Client: My target is a calcium binding protein from Streptomycetaceae. Its sequence is: MRALGRAELEALIAEATVDAYGEDEELTGLFTMIEESLAVPFGTTVLGVEVIVRGVDLAQDGRIVALCSRGTARQRIGILELPMPTPAPDGVEWIEAYRHWSR

The starting nanobody is: EVQLVESGGGLVQAGGSLRLSCAASGFTRFPKLMGWYRQAPGKQRVVVASITGSGYIKYPDSVKGRFTISRDNAKNTVYLQMNSLKPEDTAVYYCAKIRYSRGREDDHWGQGTQVTVSS

Predicted structure:
């Protein structure tokens, strides 16, 4: 996916947060859009190791995390730290909106 | 077919407690972010508690410290313990996927459960 402009990212944020009041509700709104829209599963490479992203969650510390696996191993990786594969999965624009929102 | 069945409402005096339950069935994938809305007469539905599968929990200030949300992932069930109830908590309570975007046609709502708090 090509890089989105600021106006496009701000429109995505506005859509995700129409009824949100304050940062906690805005975060939750962006999480919902990622959870609904990100095409999972998909593979990506982290430090030379291929992992499968099977979903997302919102961790107790307020970070959106990818639920990653390799065989029986499971790990949560912050979604903003996760390298995206080429081509990127459908729904990656919502990760970019979250990145923009988080500054 | 998705069904959401709320229960546990009733009439209670101010200062009292109620425990609401929500049984969910029929989801192909149970939403990660679930919670409770309430709707007072003539008002829009507003979120009063949310919880994720990993246990991220949020409340608005109006109920913080009085309400406790929990979930049982094995039973696809969400609960709301309501303590120190006030007349302004009177509303129909709905469990649902929590959304702050525009609602969708595929969003699901139960009939809700009435909570009435008398002074």
């Amino acid at each position: 996916m090509r890089a989105l402009g600021r106006a496009e990212l701000e429109a995505l944020i506005a859509e995700a947060t129409v009824d949100a009041y304050g940062e906690d509700e805005e975060l939750t709104g962006l999480f919902t859009m990622i959870e609904e829209s990100l095409a999972v599963p998909f593979g990506t490479t982290v430090l030379g190791v291929e992992v499968i992203v099977r979903g997302v969650d919102l961790a107790q510390d307020g970070r959106i995390v990818a639920l990653c696996s390799r065989g029986t191993a499971r790990q949560r990786i912050g979604i903003l730290e996760l390298p995206m594969p080429t081509p990127a999965p459908d729904g990656v624009e919502w990760i970019e909106a979250y990145r923009h929102w988080s500054r | 077919e998705v069904q959401l069945v709320e229960s546990g409402g009733g009439l209670v005096q101010a200062g009292g407690s109620l425990r609401l339950s929500c049984a969910a069935s029929g989801f192909t994938r149970f939403p990660k972010l679930m919670g409770w809305y309430r709707q007072a007469p003539g008002k829009q539905r507003v979120v009063v508690a949310s919880i994720t599968g990993s246990g991220y929990i949020k409340y608005p200030d109006s109920v913080k410290g009085r309400f406790t949300i929990s979930r049982d992932n094995a039973k696809n069930t969400v609960y709301l313990q309501m303590n120190s109830l006030k007349p302004e908590d009177t509303a129909v309570y709905y469990c649902a996927k929590i959304r702050y975007s525009r609602g969708r046609e595929d969003d699901h709502w139960g009939q809700g459960t009435q909570v009435t708090v008398s002074s």

What does the site look like?

Consultant: It is an acidic surface with hydrophobic patches. With each chain numbered sequentially, the binder's CDR3 lies along target helices and a loop, from around A16 to E36. CDR1 meets target T28, F31 and E35, while CDR2 reaches target D24 and the strand carrying D57 and L58. Every structure here, like every gain or loss, is a computational estimate rather than a measurement.

Client: What does R99→H do in the binder's CDR3?

Consultant: It is predicted to be harmful. Arginine forms a salt bridge with target E36, whereas histidine only grazes target T32. Being shorter and mostly uncharged, histidine probably cannot replace that pairing.

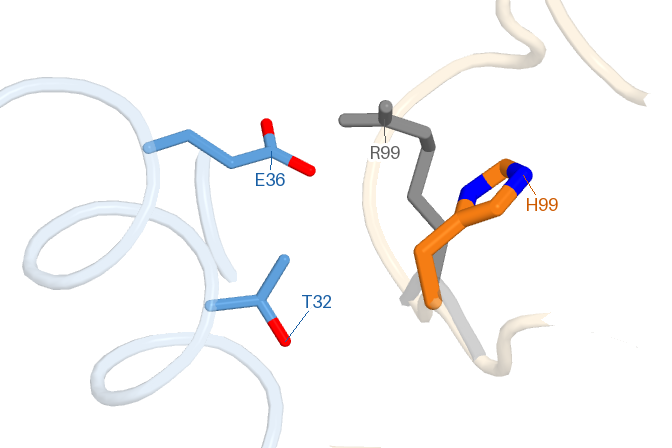
R99→H with target T32 and E36, showing the old side chain in gray, the new one in orange and target residues in blue. Only one of the repeated predictions is pictured each time, with dashes for its possible hydrogen bonds; the discussion ignores those that don't recur across predictions.

Client: And R102→S, in the same loop?

Consultant: This mutation is predicted to diminish binding sharply. Binder R102 only brushes target E15 and V18, yet the serine variant has no reliable placement. Those light contacts do not explain the effect, though losing a positive charge near an acidic surface may matter.

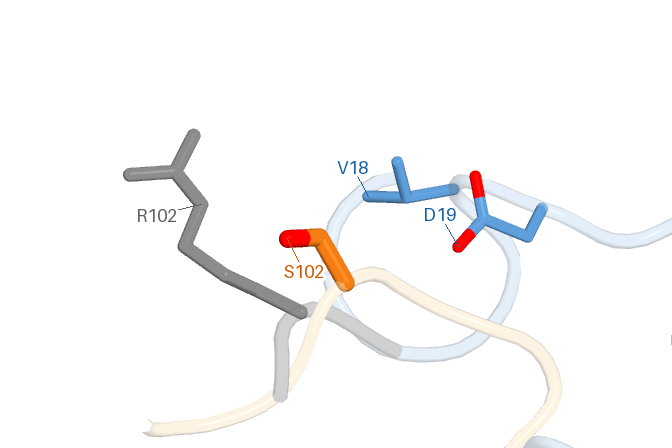
R102→S laid onto the earlier design's pose, with target V18 and D19.

Client: How about R99→K together with S101→Y?

Consultant: The pair is predicted to be very harmful. Binder R99 pairs with target E36 and binder S101 rests against target A16, but after the mutations the docking is uncertain. Lysine keeps the charge with less reach, and tyrosine adds considerable bulk. Either could be responsible.

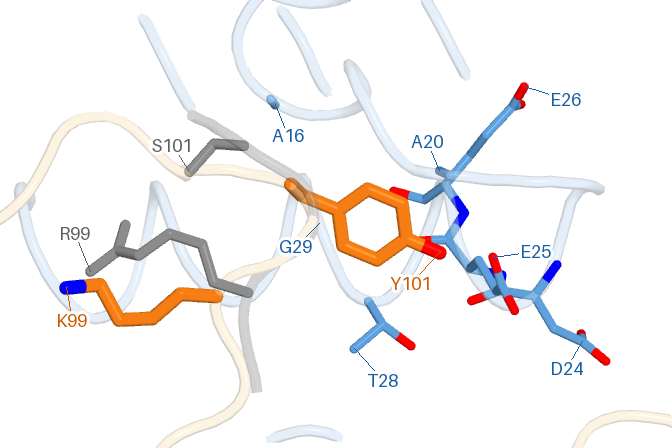
R99→K and S101→Y laid onto the earlier design's pose, with target residues including A16, A20, E25 and T28.

Client: What about L33→R in CDR1, combined with S101→R?

Consultant: They are predicted to diminish binding greatly, and no dependable complex emerges. Binder L33 originally lies against target T28 and F31, and binder S101 against target A16. Long, charged side chains may fit poorly at these uncharged spots, although their effects cannot be separated.

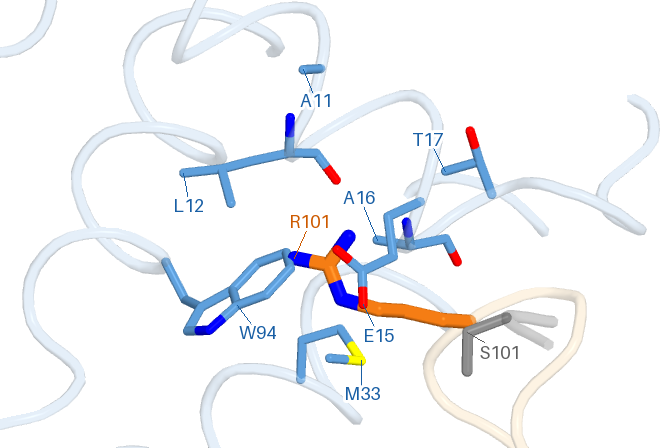
S101→R laid onto the earlier design's pose, with target residues including E15, A16 and M33.

Client: What happens with Y100→V in CDR3?

Consultant: It is predicted to be very harmful. The tyrosine nestles against target D19, A20, E25, T28 and G29, while its backbone hydrogen-bonds to the backbone of target V18 and D19. With valine, the binder has no convincing position. A small, branched side chain probably cannot cover the same surface.

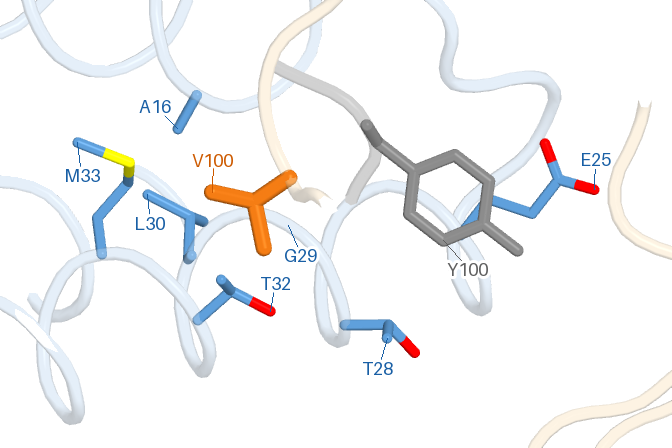
Y100→V laid onto the earlier design's pose, with target residues including E25, T28 and G29.

Client: And next door, I98→T?

Consultant: Threonine is predicted to diminish binding severely. The isoleucine makes only glancing contact with target T32, so the interface does not explain why the variant's placement becomes uncertain. Its hydrophobic side chain might help support the shape of CDR3.

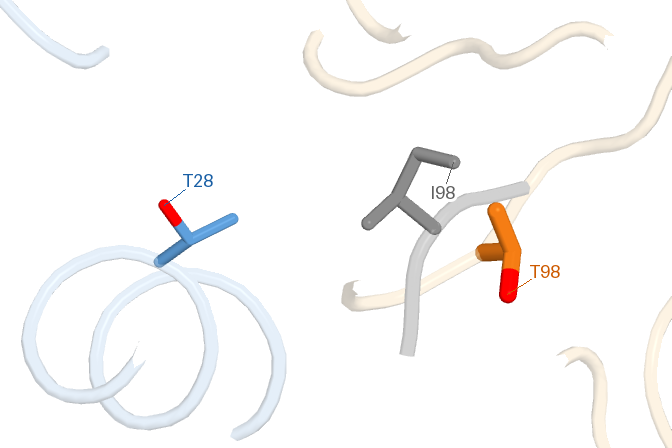
I98→T with target T28.

Client: How does Y100→I fare?

Consultant: It is predicted to be strongly harmful, leaving no trustworthy pose. Isoleucine is larger than valine but still lacks the flat ring that tyrosine lays against target A20, E25 and T28. Hydrophobicity alone appears insufficient here.

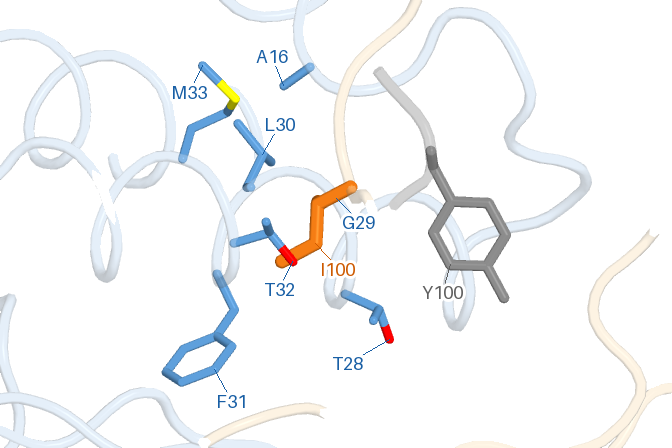
Y100→I laid onto the earlier design's pose, with target residues including A16, T28 and G29.

Client: What about Y100→R?

Consultant: This is also predicted to diminish binding greatly. Arginine could in principle pair with target D19 or E25, both touched by the tyrosine, but no reliable arrangement appears. Complementary charge seems a poor substitute for the ring's fit.

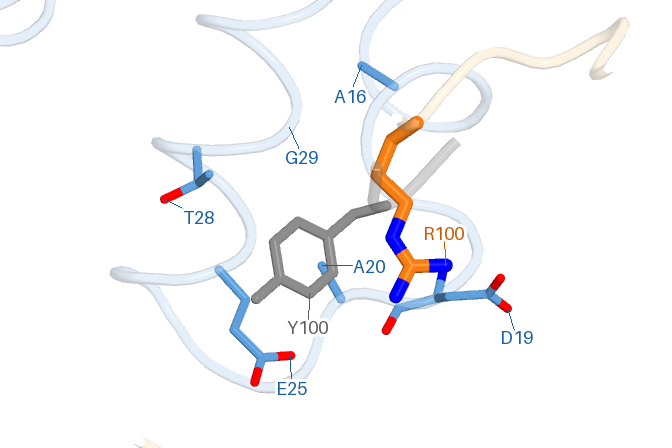
Y100→R laid onto the earlier design's pose, with target residues including D19, A20 and E25.

Client: Suppose Y100→R comes with S101→F?

Consultant: The combination is predicted to be very harmful, again without a credible pose. It removes the tyrosine's packing and replaces the small serine beside target A16 with a ring. Y100→R is damaging alone, and an aromatic neighbor does not rescue it.

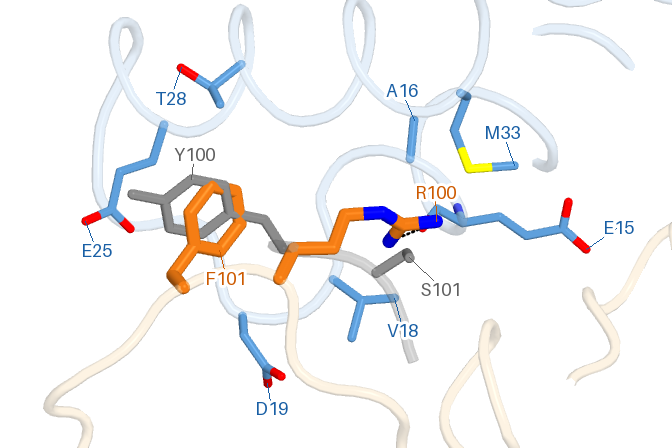
Y100→R and S101→F with target residues including A16, D19, E25 and M33.

Client: And S101→L with R104→Y?

Consultant: Together these CDR3 mutations are predicted to diminish binding markedly, and the new contacts cannot be assigned with confidence. Tyrosine cannot reproduce the salt bridge from binder R104 to target E36, and leucine may crowd target A16. Neither is isolated, and the starting nanobody remains the best design so far.

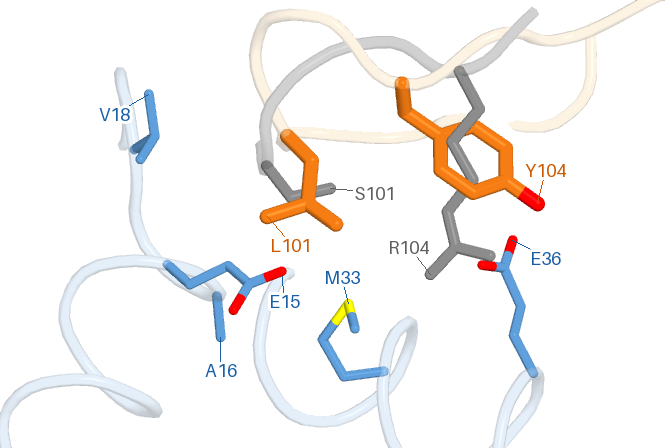
S101→L and R104→Y with target residues including A16, M33 and E36.

Client: What does K58→I do in CDR2?

Consultant: It is predicted to boost binding. The lysine touches target D24 and forms a salt bridge with it. Isoleucine gives up that bridge but lies against target D24, E25 and T28. Nearby, binder Y56 gains a hydrogen bond to target D24 and contact with target T28.

Exposed salt bridges often contribute little because water competes for both partners, so broader packing and the new hydrogen bond plausibly outweigh the loss. This variant becomes the best design so far, and I58 is carried forward.

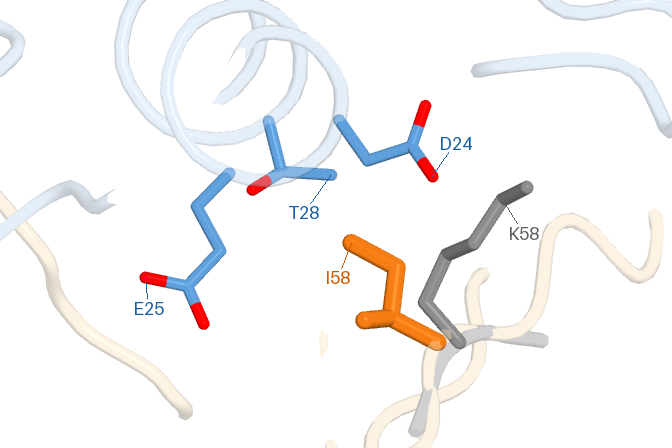
K58→I with target D24, E25 and T28.

Client: On that background, what about L33→N?

Consultant: It is predicted to be very harmful. Here binder L33 only skims target T28, F31 and T32, yet asparagine leaves the docking unresolved. Such slight contacts offer little explanation, though leucine may support the neighboring loops in a way a polar side chain cannot.

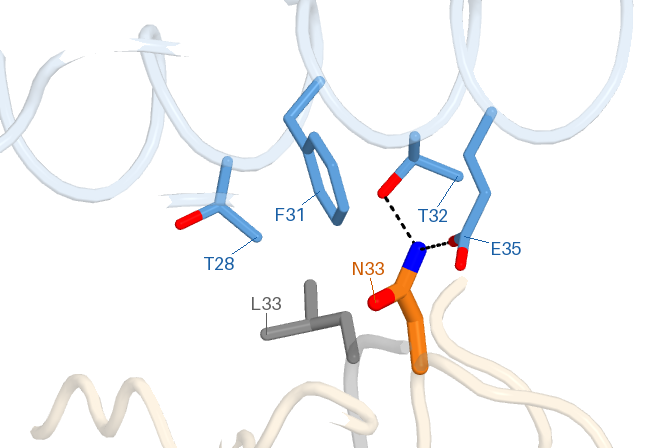
L33→N with target T28, F31, T32 and E35.

Client: How about L33→T with S54→H in CDR2?

Consultant: These are predicted to diminish binding substantially. The threonine rests on target T32. The histidine keeps packing and a hydrogen bond with target D57, and its backbone bonds to target Q60, but the serine's backbone bond to D57 and its bond to target R76 disappear. Binder G53 also loses its backbone bond to target D57, and binder Y56 loses contact with target T28. Disturbing this polar network is a plausible cause, though losing the leucine may contribute.

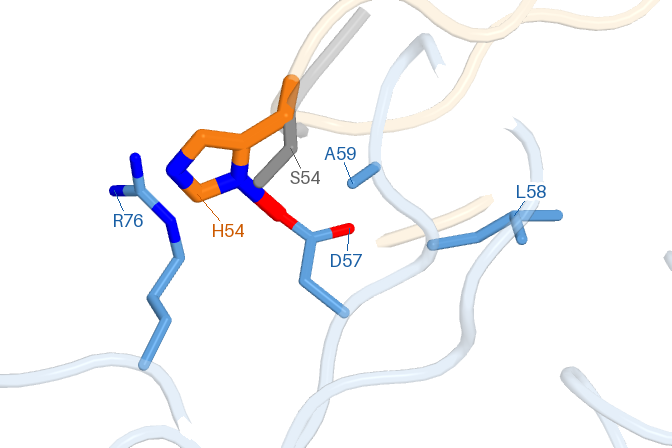
S54→H with target D57, L58, A59 and R76.

Client: And T52→K in CDR2 with K97→R in CDR3?

Consultant: That pair is predicted to be highly harmful. Binder T52 sits against target L58 and hydrogen-bonds to its backbone, while binder K97 forms a salt bridge with target E36. The variant cannot be placed reliably. A long lysine may not fit beside the strand, or arginine may alter the bridge's geometry.

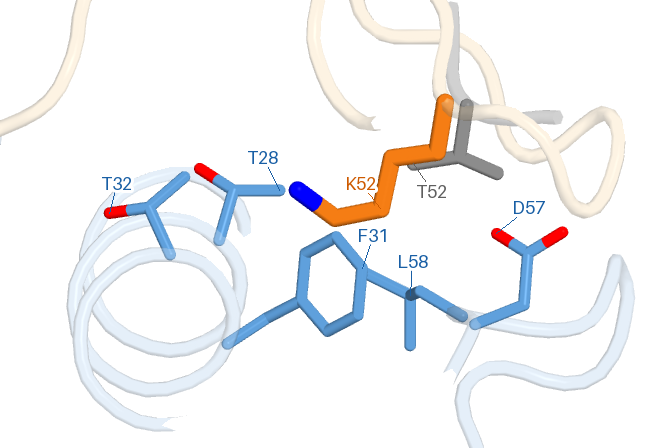
T52→K laid onto the earlier design's pose, with target residues including F31, D57 and L58.

Client: What happens with I58→F?

Consultant: Phenylalanine is predicted to diminish binding sharply. The isoleucine's fit against target D24, E25 and T28 gives way to an uncertain pose. Since both lysine and isoleucine are accommodated here, the wide, rigid ring may be the obstacle. The binder keeps I58.

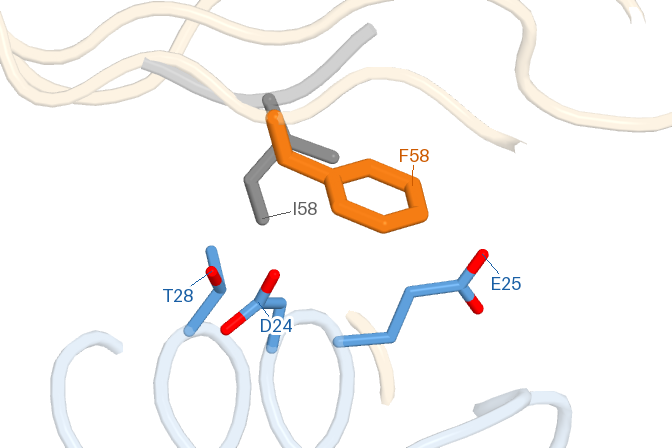
I58→F with target D24, E25 and T28.

Client: What about G53→S in CDR2 with Y100→F in CDR3?

Consultant: The pair is predicted to be helpful. Serine hydrogen-bonds to target D57, where glycine uses its backbone. Phenylalanine keeps the backbone bond to target D19 and packing against target A20, E25 and T28, though the bond to V18 and packing against D19 and G29 drop out. Binder R102 gains packing against target E15, while binder Y56 loses it with target T28.

Retaining the ring probably preserves the CDR3 fit, and serine may steady CDR2, but neither mutation can be credited alone. Both join I58 in the best design so far.

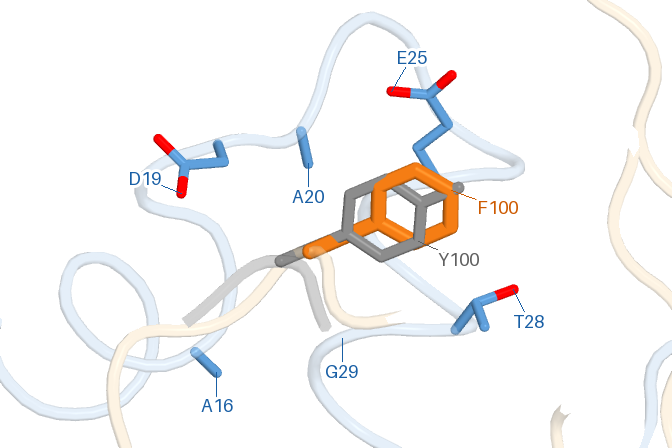
Y100→F with target residues including D19, A20, E25 and T28.

Client: From there, how does Y56→M with K97→A fare?

Consultant: It is predicted to be very harmful, with no dependable complex. In CDR2, Y56 hydrogen-bonds to target D24 and lies against target L27, L58, Q60 and G62. Methionine lacks both its ring and its hydroxyl, while alanine removes the salt bridge from binder K97 to target E36. Either loss could matter.

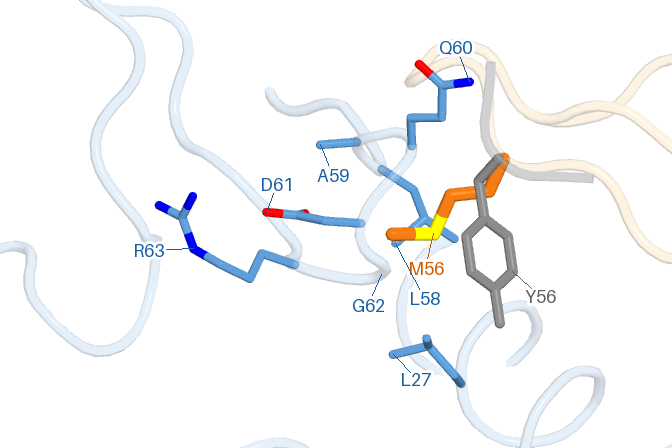
Y56→M laid onto the earlier design's pose, with target residues including L27, L58, Q60 and G62.

Client: And R99→F with S101→L?

Consultant: They are predicted to diminish binding greatly. Phenylalanine trades the salt bridge with target E36 for packing against target T32, M33 and E36, plus a backbone hydrogen bond to T32. Binder position 101 shifts from target A16 and M33 to E25 and T28. Meanwhile, binder F100 loses its backbone bond to target D19 and its packing against A20 and E25. The new contacts seem to come at the cost of displacing that ring, and neither mutation is kept.

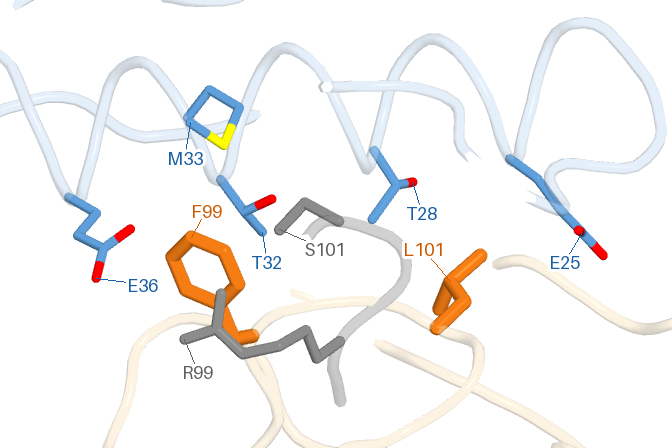
R99→F and S101→L, with the old binder laid onto the new pose, beside target E25, T28, T32, M33 and E36.

Client: Which design is best overall?

Consultant: The one carrying G53→S, K58→I and Y100→F. Together they are predicted to boost binding greatly over the start, and the interface is modelled with confidence. Its sequence is: EVQLVESGGGLVQAGGSLRLSCAASGFTRFPKLMGWYRQAPGKQRVVVASITSSGYIIYPDSVKGRFTISRDNAKNTVYLQMNSLKPEDTAVYYCAKIRFSRGREDDHWGQGTQVTVSS

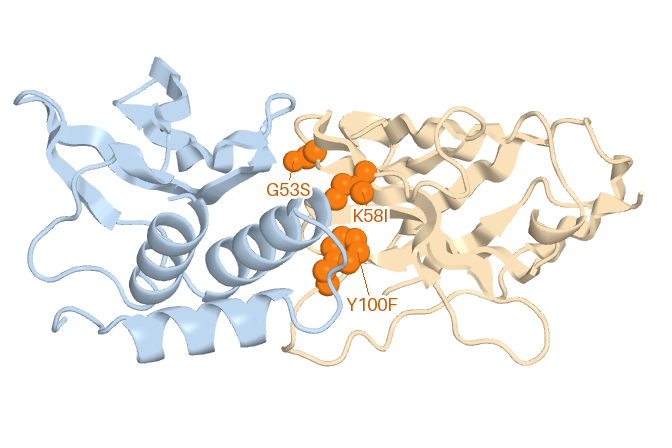
The whole final complex, with the target in pale blue, the binder in pale orange and side chains that differ from the start as orange spheres.

Client: So what does this target want from a binder?

Consultant: In CDR3, the predictions favor an aromatic ring at position 100, lying against target A20, E25 and T28 with its backbone bonded to target D19. They also favor keeping positive residues at binder positions 97, 99 and 104 and a small serine at 101, although of these only 99 is changed alone.

In CDR2, they favor isoleucine at 58 over lysine or phenylalanine. Small hydroxyl-bearing residues at 52 to 54 suit target D57, L58 and R76, and binder Y56 links target D24 to the strand region, though the evidence for these comes from paired mutations.

The predictions argue against valine, isoleucine or arginine at binder position 100, against giving up the R99 salt bridge, and, more tentatively, against bulk at 52, 54 or 101. They also favor preserving binder L33, I98 and R102, where smaller, neutral polar replacements are very costly despite the light contacts they replace.